Target, a DNA repair protein from Crocinitomicaceae (possibly a single domain of it): MERNTQNLQVKEIELSYRQDKAVYKGLKISSSEDAFNYFNQSFNQKLLSIQEQFLVIFLNRSNKPIGVLKLSTGGINSTVADIRLIMATALKSLSSAIIIAHNHPSGELKPSQSDIQLTKQIKDACKFFDLQLLDHLILNPVGEYSSFADEGIL

Starting binder, a 64-residue minibinder: RTADELEEELFAAMDQGAPEEELTRLASEARAAARQEFGSDDDYIASFSYDPKTKRIKVTKEPR

The two are predicted to dock like this:
Amino acid sequence: MERNTQNLQVKEIELSYRQDKAVYKGLKISSSEDAFNYFNQSFNQKLLSIQEQFLVIFLNRSNKPIGVLKLSTGGINSTVADIRLIMATALKSLSSAIIIAHNHPSGELKPSQSDIQLTKQIKDACKFFDLQLLDHLILNPVGEYSSFADEGIL
Amino acid sequence: RTADELEEELFAAMDQGAPEEELTRLASEARAAARQEFGSDDDYIASFSYDPKTKRIKVTKEPR
Repeated sequence: MERNTQNLQVKEIELSYRQDKAVYKGLKISSSEDAFNYFNQSFNQKLLSIQEQFLVIFLNRSNKPIGVLKLSTGGINSTVADIRLIMATALKSLSSAIIIAHNHPSGELKPSQSDIQLTKQIKDACKFFDLQLLDHLILNPVGEYSSFADEGIL
Repeated sequence: RTADELEEELFAAMDQGAPEEELTRLASEARAAARQEFGSDDDYIASFSYDPKTKRIKVTKEPR
């Protein structure tokens, strides 16, 4: 086992982050499609059909992306700890808004009850931090998505 | 107090069922501390990393 594997992972993260910056630097997110295009560059495409990933975009007051946080393991199954990490990141980055996303390996775009409950818990927590949850996207392996905001369930 | 310390106090207060007014005040103080520590400019790009030893997020500002 060589250090090359760790270095490649670090470089892939930095390259993905730089691609996001190059594509969307200075551009605000103004629609679910804008958000999807940003998320789609940050999700690990090889894992879309294999395991759930949960990502958060942090935005400034102009709705321009500041950065992306990938939450580890199991998607949205550790509600309290993950919400606190999201809020801590927003606080330290001085974010005014967030967008969250996860993928369904099955291809199903309909949110589960757990997805709906987590979205409400995050939205409620945002109010204390003067933070707005703008949307929750669900992605699938064939490049489709659904949006809580577009569906009127945010 | 630092932003990290106020964040811990806020989450502890939430666990103890503190009044909404106290939670709002602690969050406001934590934001003020963060502005002092990280600056008030919100037009930047950042990277985020999780430190499992401290269980905290480190925010690193990048050049625009």

The target's site included a helical stretch from Arg84 to Ser93, a strand from Ile66 to Leu69, and the aromatic pair Phe128 and Phe129. The binder approached it with two helices and two strands. All structures and binding changes described here came from computational prediction, and none was measured.

In round 1, the predicted grip of the L10I/D42M/A46W/F48M variant loosened sharply, and no reliable bound arrangement emerged. In the starting binder, Leu10 had rested on the target's Phe129, Asp42 had formed a salt bridge with its Arg61, Ala46 had paired backbones with its Ile66, and Phe48 had lain between its strand and helix. The lost charge, the bulky tryptophan or the missing ring at position 48 could each have contributed.

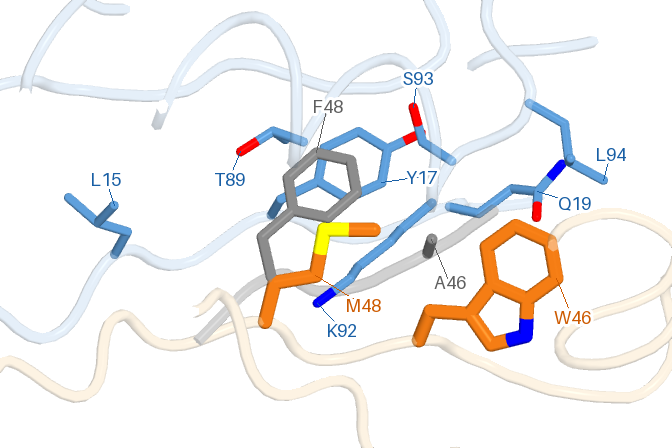
F48M and A46W near target Thr89, Lys92, Ser93 and Leu94, with old side chains gray, new ones orange and target residues blue. Only one of the repeated predictions is pictured each time, with dashes for its possible hydrogen bonds; the description keeps to bonds found in a majority of the models.

Introduced in round 2, D4N/D41P/K55G was a predicted setback for binding. The binder's Asn4 made a hydrogen bond to target Lys92 where aspartate had made a salt bridge. Pro41 gained contact with target Ile66 and Leu94, and Gly55 grazed target Leu85. The weaker pairing with the lysine may have cost something, but the contacts gave no clear explanation.

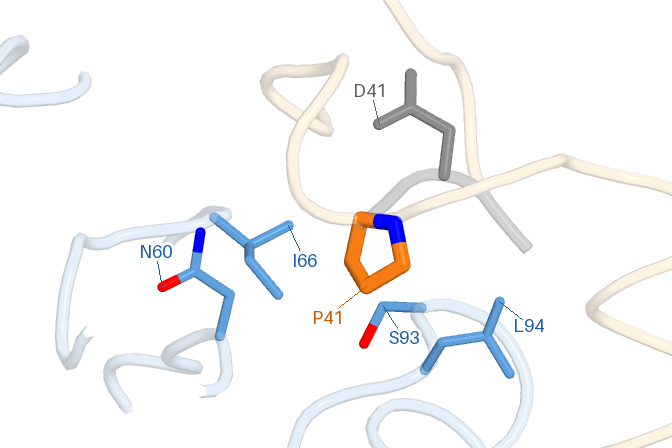
D41P with target Asn60, Ile66, Ser93 and Leu94.

With A3L/A27L in place in round 3, predicted binding was stronger than for the starting binder. Both replacements lengthened a small helical side chain. Leu3 reached the target's Lys92, while Leu27 nestled against its Leu91, Phe128 and Phe129, where alanine had only brushed Phe128. Covering more greasy surface probably helped, though the two leucines were not tested separately. Both were carried forward in what became the best design so far.

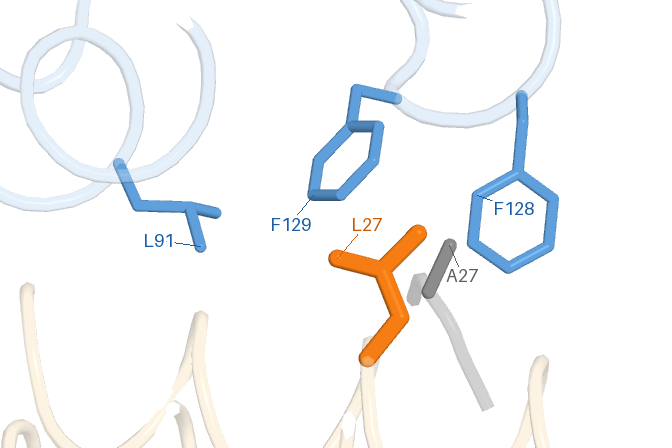
A27L with target Leu91, Phe128 and Phe129.

The short version for round 4, D4S/E7M/L27E/F48S: much worse predicted binding, with no dependable model of the complex. The binder gave up Asp4 and Glu7, both salt-bridged to target Lys92. It also put a charge where Leu27 had met the target's phenylalanines and shrank Phe48 to a small polar residue. Any of these could have been damaging.

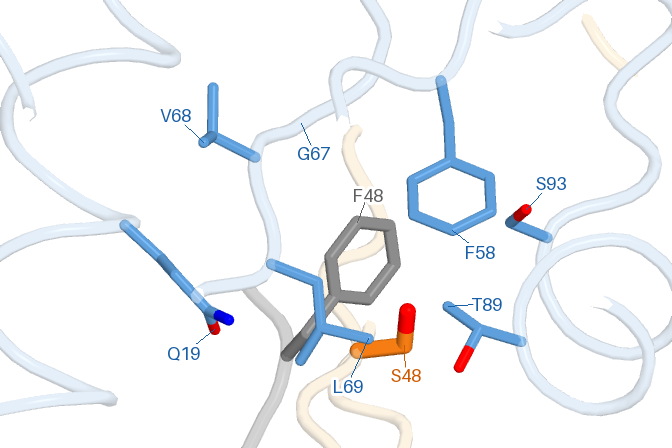
F48S laid onto the earlier design's pose, with target Phe58, Val68, Leu69, Thr89 and Ser93.

In round 5, the modelled grip of the D4N/R35W/K55G/R56H variant tightened. The binder's Trp35 settled on target Leu94, which arginine had only skimmed. Asn4 again hydrogen-bonded to target Lys92, His56 stayed at that lysine's fringe, and Gly55 had no lasting contact. Since D4N and K55G had also appeared in the unsuccessful round 2, the tryptophan's broad nonpolar face was a plausible but unproven source of the gain. All four replacements were kept.

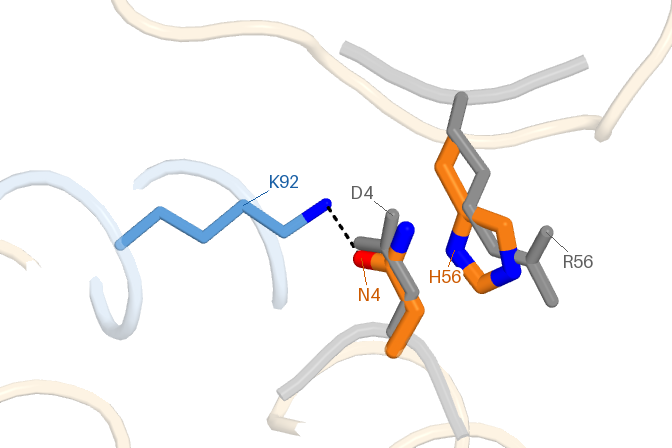
D4N and R56H with target Lys92.

F48T/R64S, introduced in round 6, set predicted binding back. The binder's Phe48 had spanned the target's Phe58, Gly67, Val68, Leu69, Thr89 and Ser93, whereas threonine reached only Leu69. Ser64 lacked the hydrogen bond that the binder's Arg64 had made to the backbone of target Pro65. The binder shifted, and its Tyr44 and Ala46 lost their hydrogen bonds to the target's backbone, suggesting that the larger side chains had helped seat the strand.

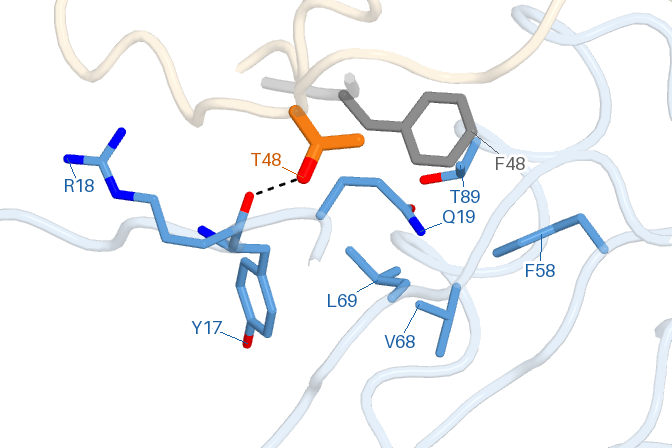
F48T with target Phe58, Val68, Leu69 and Thr89.

With E7D/L10R/A34L/R64L in round 7, binding was predicted to be far weaker than for the best design so far, and the binder could not be placed with confidence. Arginine brought a charge to where the binder's Leu10 had lain on target Phe128 and Phe129, a likely mismatch. The other replacements shortened the acid paired with target Lys92, added bulk beside target Leu91 and Leu94, and removed the side chain able to hydrogen-bond to target Pro65.

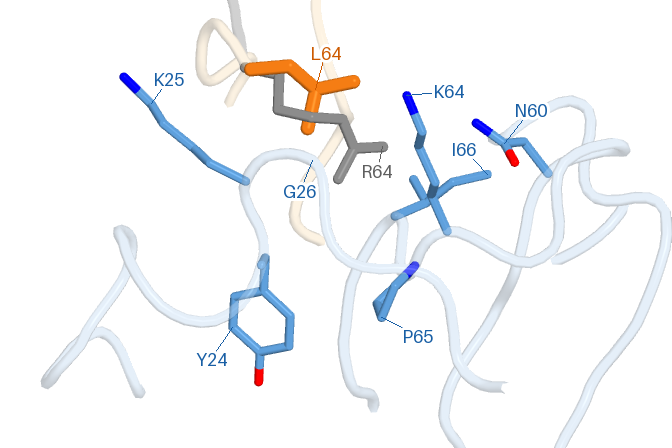
R64L laid onto the earlier design's pose, with target Lys25, Lys64, Pro65 and Ile66.

Round 8, N4H/A46P, came down to much worse predicted binding and no credible bound position. The binder's Ala46 had hydrogen-bonded backbone to backbone with target Ile66. Proline has no amide hydrogen and fits poorly within a strand, so it was the likelier cause, although histidine also displaced the asparagine bonded to target Lys92.

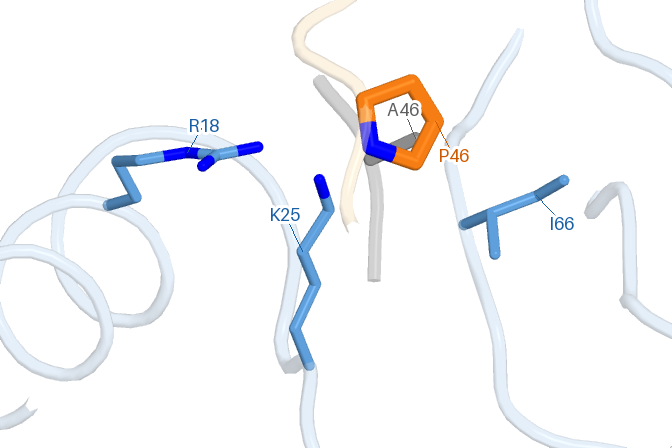
A46P with target Arg18, Lys25 and Ile66.

In round 9, the computed grip of the F38Y/F48Y/H56R/R64L variant loosened greatly. The binder's Tyr48 kept target Leu69, Thr89 and Ser93 but lost Phe58, perhaps because the added hydroxyl fitted that space badly. The binder slid, its Ala46 and Tyr48 now pairing with the backbone of target Val68, and its Tyr44 and Ile57 losing their hydrogen bonds. Tyr38 no longer reached target Leu94, Arg56 had no stable partner, and Leu64 moved to target Lys21.

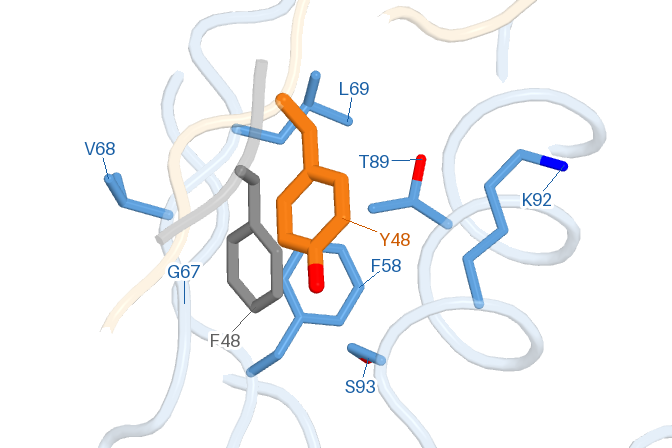
F48Y with target Phe58, Gly67, Val68, Leu69, Thr89 and Ser93.

Introduced in round 10, F11R/F48L/I57L/R64Q was a major predicted setback that left the binder's placement uncertain. Its Phe11 had leaned on target Arg84 and Phe129, so arginine there risked setting like charges together. Leucine at 48 offered grease without a flat ring, Leu57 reshaped the side chain that had met target Leu85, and Gln64 dropped the terminal arginine's charge. Their separate effects could not be told apart.

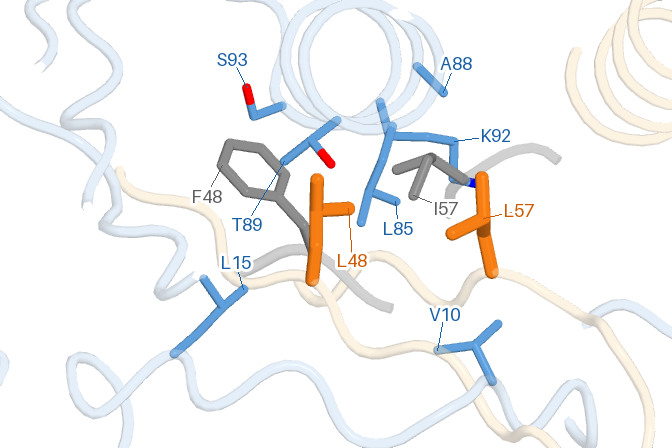
F48L and I57L with target Leu85, Ala88, Thr89, Lys92 and Ser93.

With G39D/E62Q in round 11, modelled binding was weaker than for the best design so far. Neutralizing the binder's Glu62 removed a salt bridge to target Lys21, and Asp39 lost glycine's light touch on target Leu94. The missing charge pair, or reduced freedom in the binder's loop, may have accounted for the decline.

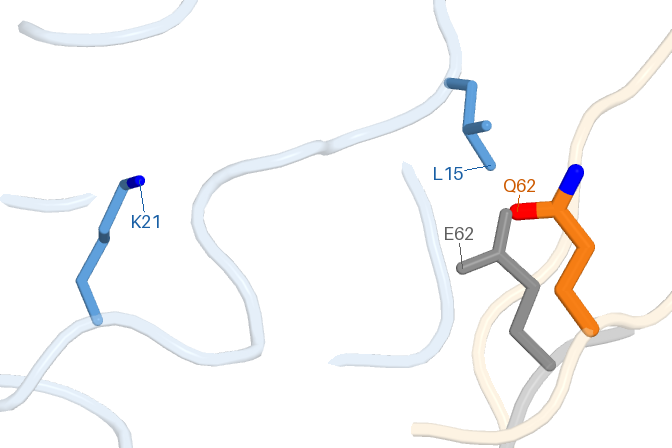
E62Q with target Leu15 and Lys21.

The short version for round 12, S40D/S47T: likely no change in predicted binding. The binder's Asp40 gained a salt bridge to target Arg61, but its Trp35 came away from target Leu94, so the two effects may have cancelled. Position 47 made no persistent contact as serine or threonine. Neither replacement was kept.

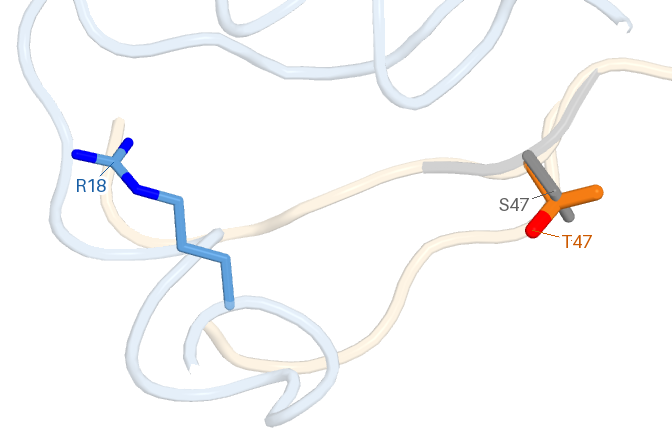
S47T with target Arg18.

In round 13, the predicted grip of the E8D/F38N/D41P variant tightened. The binder's Asn38 traded phenylalanine's packing on target Lys92 and Leu94 for a hydrogen bond to the Lys92 backbone. Pro41 lay against target Asn60, Ile66 and Leu94, where aspartate had had no regular partner, and position 8 stayed out of contact. Proline may have taken over the covering of Leu94, but its presence in round 2 suggested that any benefit depended on context. All three replacements entered the best design so far.

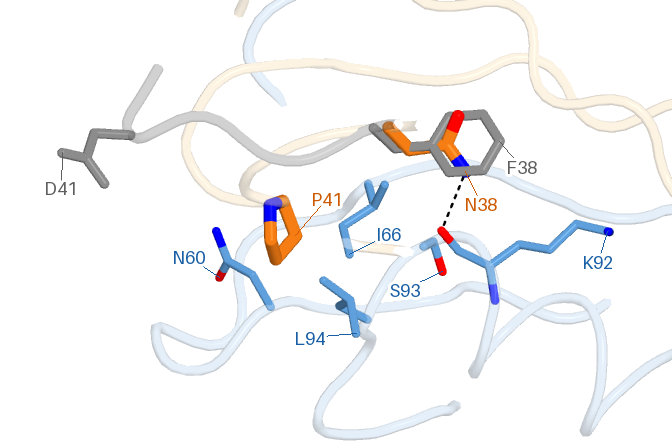
D41P and F38N with target Asn60, Ile66, Lys92, Ser93 and Leu94, the old binder laid onto the new pose.

A46V/V59L, introduced in round 14, was a setback for predicted binding. The binder's Val46 kept the backbone bond to target Ile66 and added side-chain contact with it, while Leu59 extended from target Lys92 to Ser93. However, the binder's Tyr44 lost its hold on Ile66. The extra bulk may have crowded a region that already fitted.

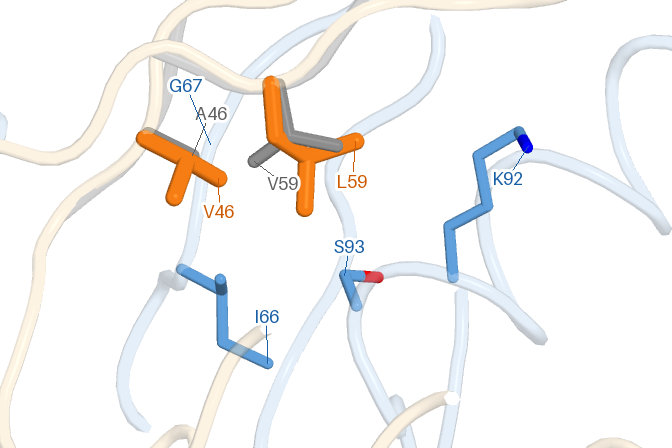
A46V and V59L with target Ile66, Gly67, Lys92 and Ser93.

With L10H/L27S/Y44F/V59I in round 15, computed binding was weaker than for the best design so far. The binder's His10 and Ser27 formed hydrogen bonds to the backbones of target Phe128 and Phe129, respectively, but serine no longer covered Phe128. Phe44 lacked the hydroxyl that had bonded to the backbone of target Ser93, Ile59 moved from target Lys92 to Ser93, and the binder's Arg31 lost its salt bridge to target Asp130. The new polar bonds apparently did not repay these losses.

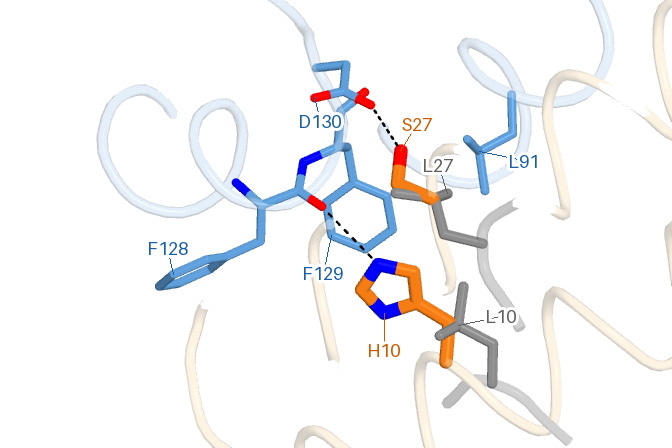
L27S and L10H with target Leu91, Phe128, Phe129 and Asp130.

Round 16, L10W/R31F/P41L/F48Y, amounted to far worse predicted binding, without a trustworthy bound structure. The binder's Arg31 had bonded to the target's Phe129 backbone and Asp130 side chain, which phenylalanine could not do. Trp10 and Tyr48 enlarged side chains that were already well packed, and Leu41 removed proline's rigidity beside target Ile66 and Leu94. No single cause could be isolated.

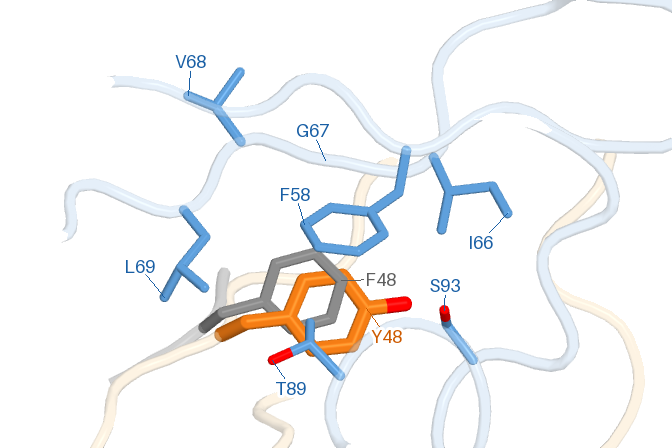
F48Y laid onto the earlier design's pose, with target Phe58, Val68, Leu69, Thr89 and Ser93.

The best design overall came from round 13 and carried A3L/D4N/E8D/A27L/R35W/F38N/D41P/K55G/R56H. Its interface was modelled with confidence, and it was predicted to bind far better than the starting binder.

Final binder: RTLNELEDELFAAMDQGAPEEELTRLLSEARAAAWQENGSPDDYIASFSYDPKTGHIKVTKEPR

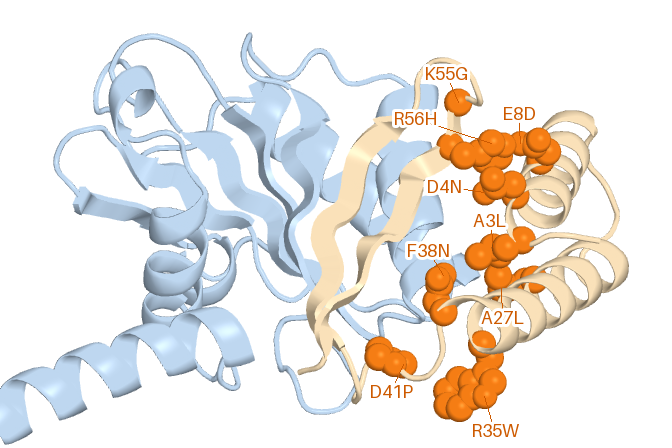
The whole final complex, with the target pale blue, the binder pale orange and side chains that differ from the start as orange spheres.

The predictions favored nonpolar cover for the target's Phe128 and Phe129, supplied by the binder's Leu10, Phe11, Leu23 and Leu27, and for target Leu94, supplied by Trp35 and Pro41. Along the target's strand, they favored a small binder residue at 46 with its backbone free to pair with target Ile66, flanked by Tyr44 and Phe48. Every variant that altered Leu10, Phe48 or Arg64 of the binder fared worse, though always alongside other replacements.

Target Lys92 was best met by a mixture of the binder's Leu3 for packing, Glu7 for charge, and Asn4 and Asn38 for hydrogen bonds. The favored design also paired its Asp15 with target Arg84 and its Arg31 with target Asp130, and used its Arg64 to reach the backbones of target Lys25 and Pro65. The predictions argued against charged or polar side chains at binder positions 10 and 27, proline or extra bulk at 46, and substitutes for phenylalanine at 48, even one as close as tyrosine.